The starting design is a 67-residue minibinder with two helices, and the modelling finds no convincing way for it to sit on its target, a phosphoesterase from Planctomycetota.

Target: MTRIAIVSDTHGHVPNTLAAIERLGRLDVSQVIHCGDIGSASIVPLFESWPTHFVFGNVDGNEASLRMAIADAGQTCHERFGELELDGRRIAFLHSDDARRFRSVIDSQEYDLVCYGHTHSAEHHHDGETLVLNPGALYRAQPHTLAVVDLPELTVESIVV

Starting design: QEDEEEREMREELREAFNLIFAIIFVELRKYLKKNGFSDEEQRRVFKVFRVLAKLMEELMEEYEDRR

All structures and binding effects here are computed rather than measured. Each design makes substitutions in the parent sequence, the best binder so far, and is compared with it.

## Design 1: position 25

The substitution is F to W at position 25, in the first helix, with no reliable contacts to go on. Does it weaken or strengthen predicted binding?

Result: Neither; it's steady. The binder remains unplaced, and the parent stays.

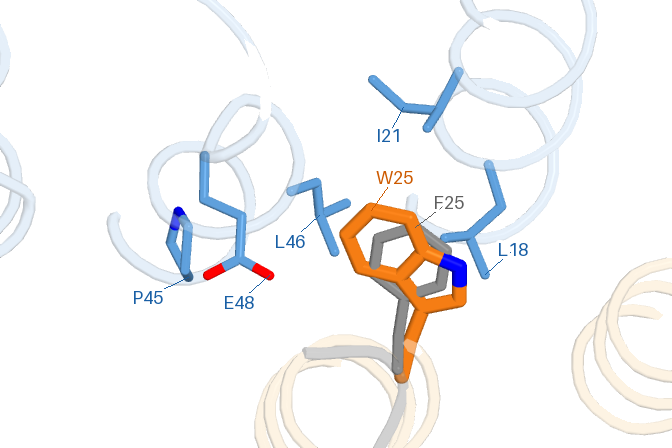
F to W at position 25 near target L18 and L46, with the old side chain gray, the new one orange and target residues blue. Here and below, any dashes link polar atoms that lie close in one sampled model; the discussion ignores those that don't recur across predictions.

## Design 2: position 22

Next comes A to V at position 22, also in the unplaced first helix. Can this variant out-bind the parent in the model?

Result: Yes, by far, and it becomes the parent. The binder now docks, with its V22 against target V14, P45 and L46. Valine probably fills a hydrophobic space that alanine leaves open.

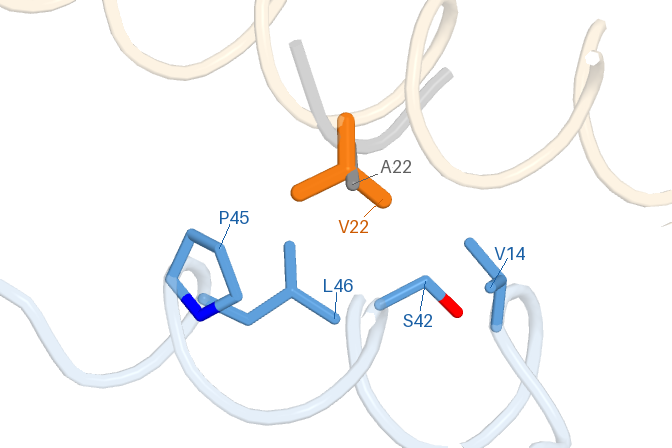
A to V at position 22, with target V14, P45 and L46.

## Design 3: position 54

K to R at position 54, in the second helix, replaces a lysine that grazes target P15. Is predicted binding worse than the parent's?

Result: No, they're comparable, and the parent stays. Arginine rests on target P15 and hydrogen-bonds to N16, without evident benefit.

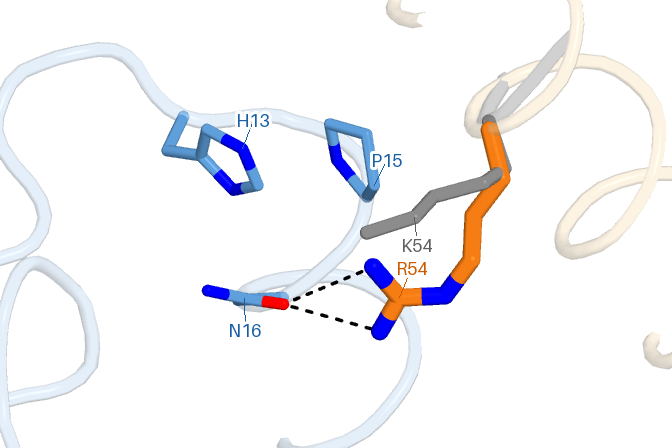
K to R at position 54, with target P15 and N16.

## Design 4: position 43

R to Y at position 43, in the second helix, replaces an arginine that brushes target R26. Does modelled binding weaken or strengthen?

Result: Neither, so the parent stays. Tyrosine lies against target E22 and hydrogen-bonds to it, perhaps only replacing bonds to water.

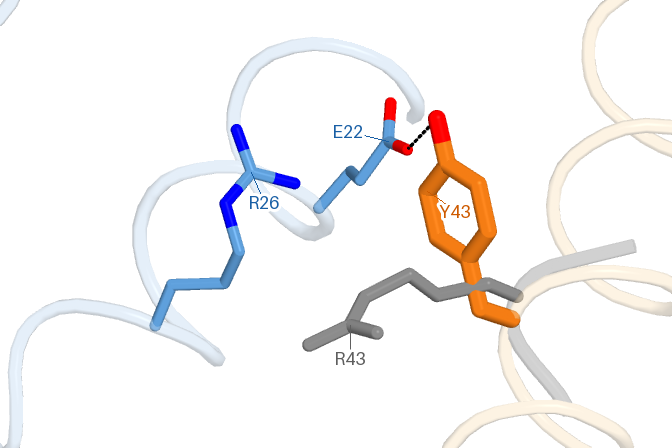
R to Y at position 43, with target E22 and R26.

## Design 5: positions 18, 21, 29 and 43

This design combines N to A at position 18, F to Y at 21, R to G at 29 and R to F at 43. Binder N18 touches target V14, and F21 touches V14 and L18. The arginines skim target I21, E48, S49 and R26. Can the variant out-bind the parent in the model?

Result: No, it falls far short and loses its docked position. Glycine may destabilize the helix, but no substitution can be singled out.

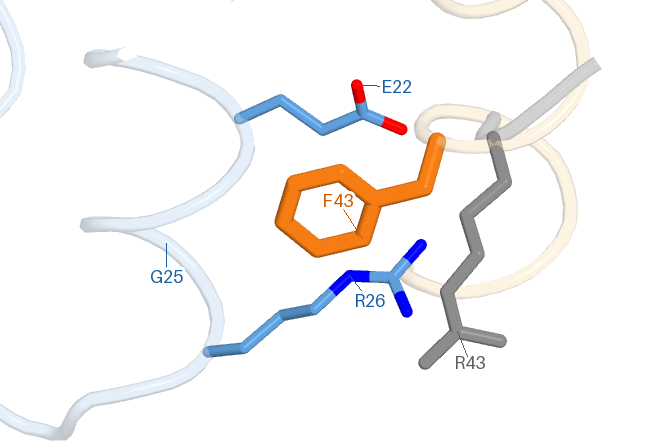
R to F at position 43, with target E22 and R26.

## Design 6: position 19

L to F at position 19 changes a first-helix residue that just reaches target S42. Is predicted binding worse?

Result: No, it's comparable, and the parent stays. Phenylalanine makes equally little contact, suggesting a peripheral position.

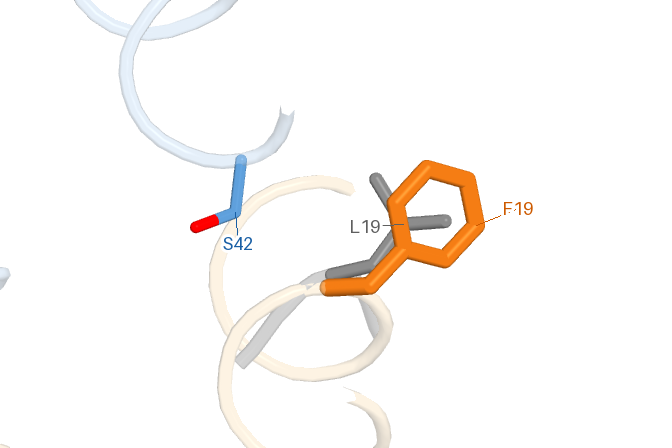
L to F at position 19, with target S42.

## Design 7: positions 19, 46, 54 and 57

The substitutions are L to I at position 19, F to Q at 46, K to E at 54 and E to K at 57. Binder L19 and K54 graze target S42 and P15, respectively. In the second helix, F46 covers target L18, I21 and E22, while E57 touches P15 and hydrogen-bonds to H13. Does predicted binding weaken or strengthen?

Result: It weakens. Binder Q46 hydrogen-bonds to the backbone of target I21 but leaves L18 and E22, and binder K57 lacks the bond to H13. Either loss could contribute.

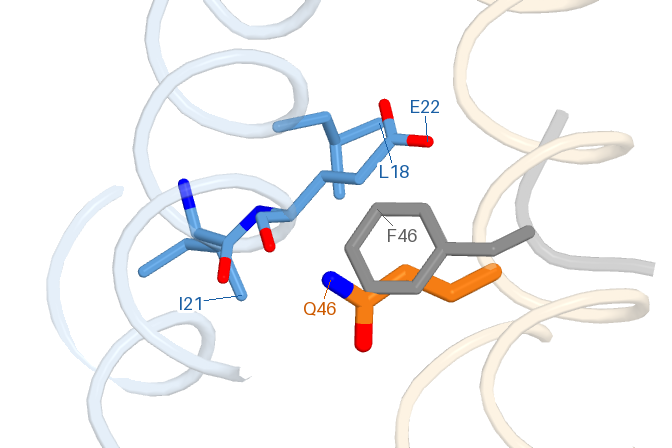
F to Q at position 46, with target L18, I21 and E22.

## Design 8: position 25

F to A at position 25 removes a ring that now lies against target L18 and L46. Can the variant out-bind the parent in the model?

Result: No, it falls far short and no longer docks convincingly. The ring probably anchors the binder on these leucines.

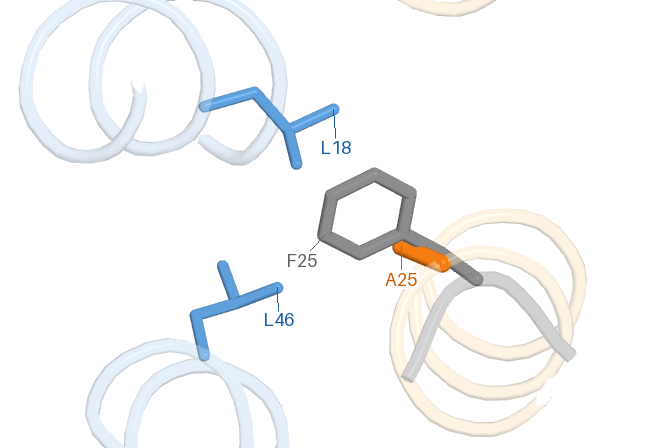
F to A at position 25, with target L18 and L46.

## Design 9: position 46

F to I at position 46 replaces the ring over target L18, I21 and E22. Is predicted binding worse?

Result: Yes, worse. Isoleucine reaches only target E22, so lost hydrophobic contact may be the cost.

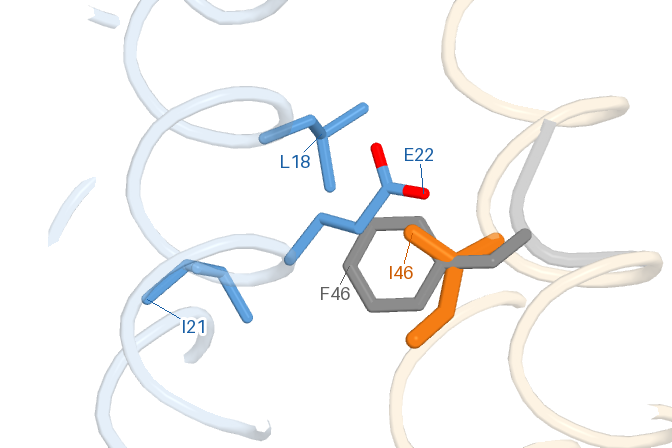
F to I at position 46, with target L18, I21 and E22.

## Design 10: position 46

F to W at position 46 enlarges that same ring. Does modelled binding weaken or strengthen?

Result: It weakens. Tryptophan keeps the ring's contacts, but binder E57 loses its hydrogen bond to target H13. The bulk may shift the helix.

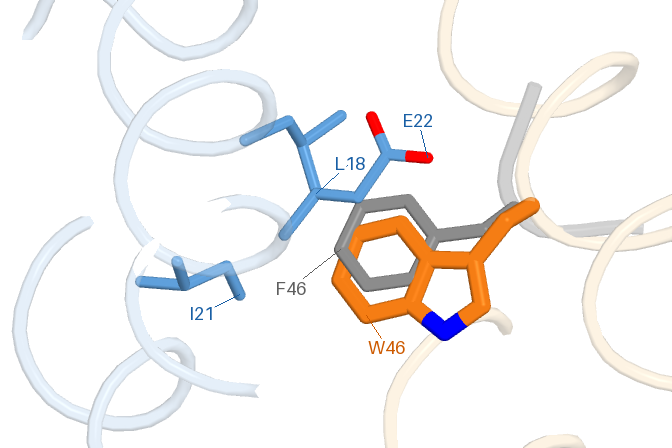
F to W at position 46, with target L18, I21 and E22.

## Design 11: position 50

R to G at position 50 removes a second-helix side chain that lies along target L18 and A19 and forms a salt bridge with E22. Can the variant out-bind the parent in the model?

Result: No, it falls far short. Glycine makes no lasting contact, and binder F21, V26 and F46 each lose some of theirs. The missing side chain and a more flexible helix may both matter.

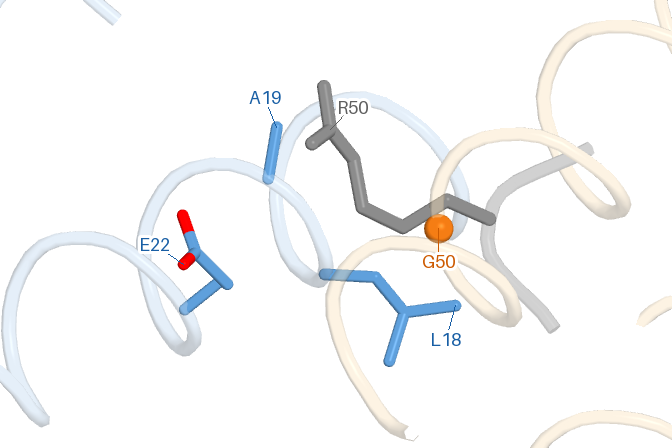
R to G at position 50, with target L18, A19 and E22.

## Design 12: positions 21, 25, 30 and 43

This design has F to I at position 21, F to Y at 25, K to R at 30 and R to V at 43. The two rings cover target V14, L18 and L46, while binder K30 and R43 brush target E48 and R26, respectively. Is predicted binding worse?

Result: Yes, worse. Binder Y25 keeps its contacts and R30 gains a salt bridge to target E48, but binder I21 and F46 both lose target L18. Poorer coverage of that leucine is one possible cause.

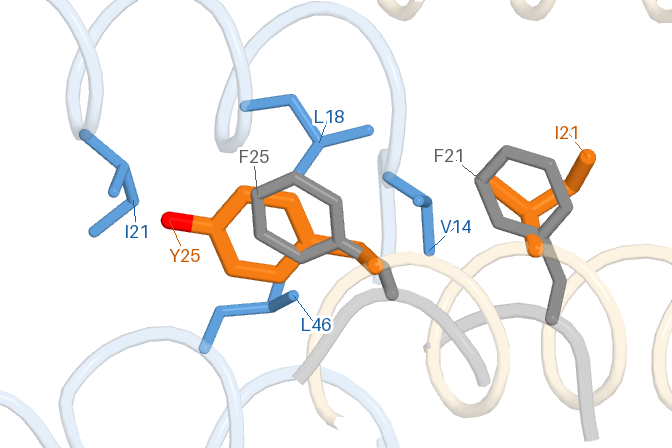
F to Y at position 25 and F to I at position 21, with target V14, L18 and L46.

## Design 13: position 30

K to R at position 30 now comes alone, replacing the first-helix lysine that grazes target E48. Does predicted binding weaken or strengthen?

Result: It strengthens, and this becomes the parent. Arginine forms a salt bridge with target E48, probably helped by its longer reach and broad charged tip.

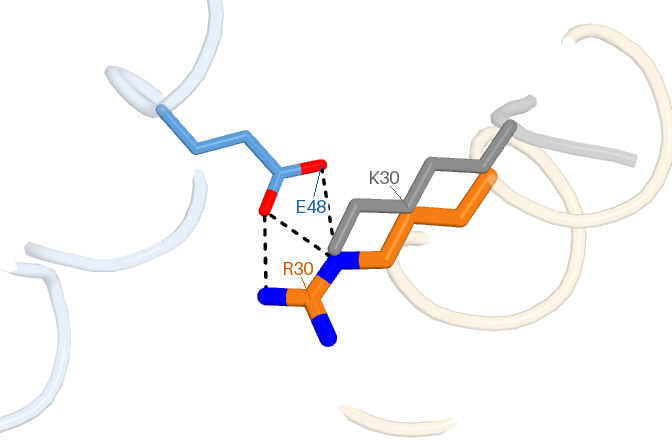
K to R at position 30, with target E48.

## Design 14: position 50

R to G at position 50 returns in the new parent, where the arginine touches target A19 and pairs with E22. Can the variant out-bind this parent in the model?

Result: No, it falls short. Glycine loses those contacts, and a new hydrogen bond from binder R29 to the backbone of target P45 apparently cannot compensate.

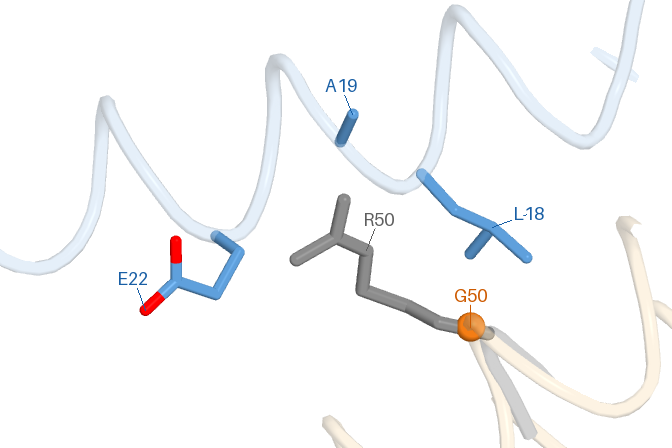
R to G at position 50, with target A19 and E22.

## Design 15: positions 10, 43, 46 and 54

The substitutions are R to F at position 10, R to F at 43, F to V at 46 and K to R at 54. Neither arginine holds a contact in this parent. Binder F46 covers target L18, I21 and E22, and K54 grazes P15. Is predicted binding worse?

Result: No, it's better, and all four carry forward. Binder F10 stays clear of the target, F43 meets target R26, V46 keeps I21 and E22, and R54 rests on P15 and hydrogen-bonds to N16. Binder E40 also gains a salt bridge to target R26. Arginine at 54 only tied on its own, and other replacements at 46 fared worse, so the gain may depend on the combination.

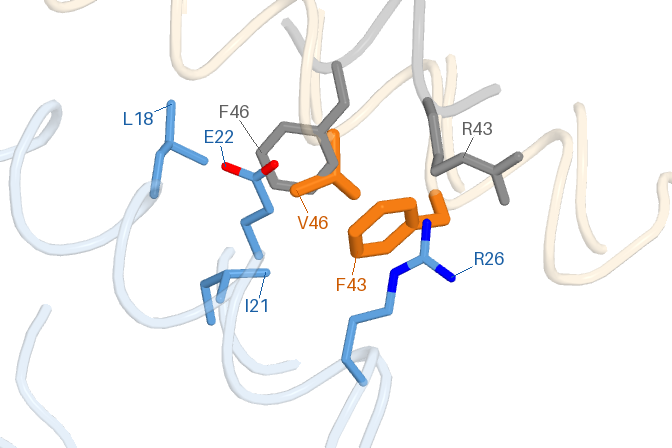
F to V at position 46 and R to F at position 43, with target I21, E22 and R26.

## Design 16: position 30

R to L at position 30 replaces the arginine paired with target E48. Does modelled binding weaken or strengthen?

Result: It weakens sharply. Uncharged leucine only skims target E48. Binder R29 takes over the salt bridge but gives up its hydrogen bond to the backbone of target L46, apparently a poor exchange.

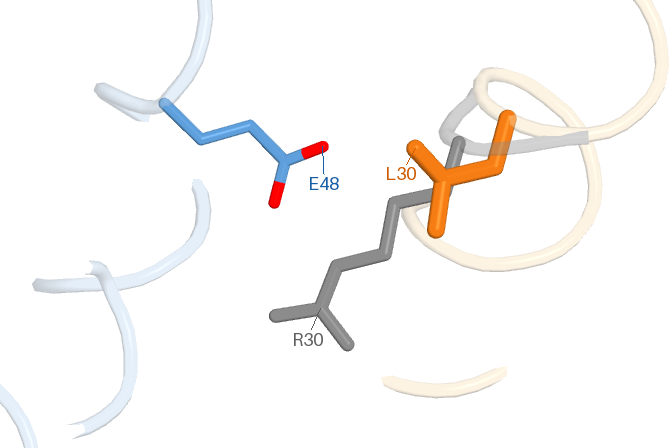
R to L at position 30, with target E48.

## Design 17: position 50

In this parent, R to G at position 50 removes an arginine spanning target L18, A19 and E22, salt bridge included. Can the variant out-bind the parent in the model?

Result: No, it falls short. Glycine just brushes target L18, suggesting that the gains elsewhere have not made arginine dispensable.

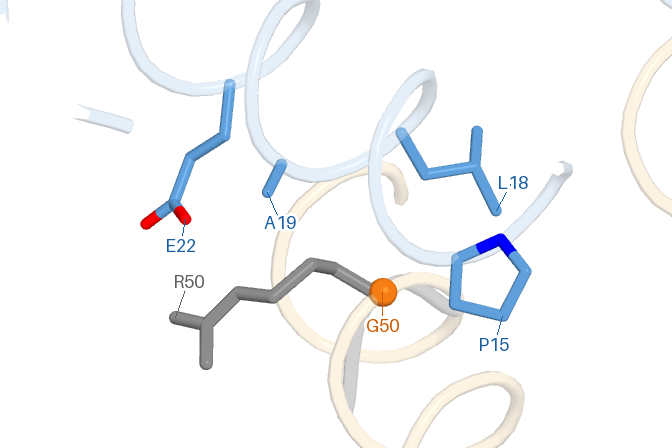
R to G at position 50, with target L18, A19 and E22.

## Design 18: positions 21, 40, 43 and 57

This design combines F to V at position 21, E to W at 40, F to E at 43 and E to Q at 57. Binder F21 covers target V14 and L18, E40 and F43 engage target R26, and E57 hydrogen-bonds to target H13. Is predicted binding worse?

Result: Yes, far worse. Binder E43 forms a salt bridge with target R26, but W40 makes no lasting contact, V21 scarcely reaches its partners and Q57 loses the hydrogen bond. These losses cannot be weighed separately.

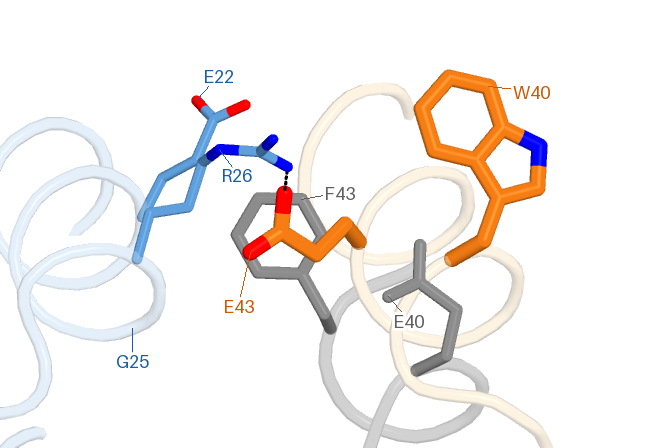
F to E at position 43 and E to W at position 40, with target E22 and R26.

## What the target wants

Design 15 is the best overall, with a confidently modelled interface and far better predicted binding than the start. It carries F10, V22, R30, F43, V46 and R54.

Final design: QEDEEEREMFEELREAFNLIFVIIFVELRRYLKKNGFSDEEQFRVVKVFRVLARLMEELMEEYEDRR

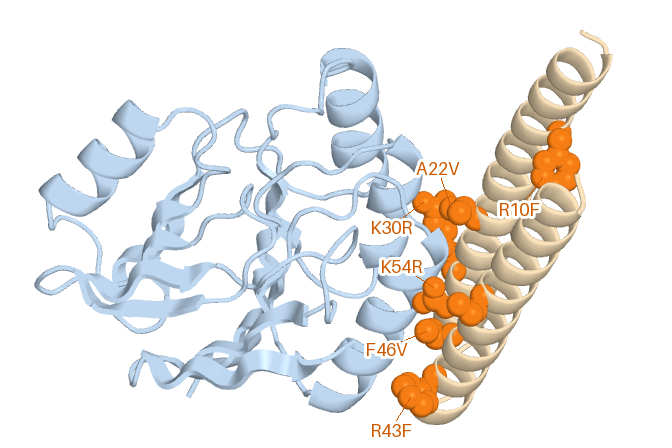
The final complex, with the target pale blue, the binder pale orange and side chains that differ from the start as orange spheres.

The predictions favor a hydrophobic core on the binder's first helix, with valine at 22 and an aromatic ring at 25. Together with binder F21 and V26, these cover target V14, L18, P45 and L46. Beside that core, they favor arginines at 30 and 50, paired with target E48 and E22.

Less directly tested are binder E40 and F43 at target R26, binder R54 and E57 at target N16 and H13, and binder R29 at the backbone of target L46. Binder position 46 seems to need a hydrophobic side chain suited to its neighbors, with phenylalanine beating isoleucine and tryptophan, and valine appearing only within the best combination.

The predictions argue against alanine at 22 or 25, leucine at 30 and glycine at 50, and against assuming that every added hydrogen bond helps.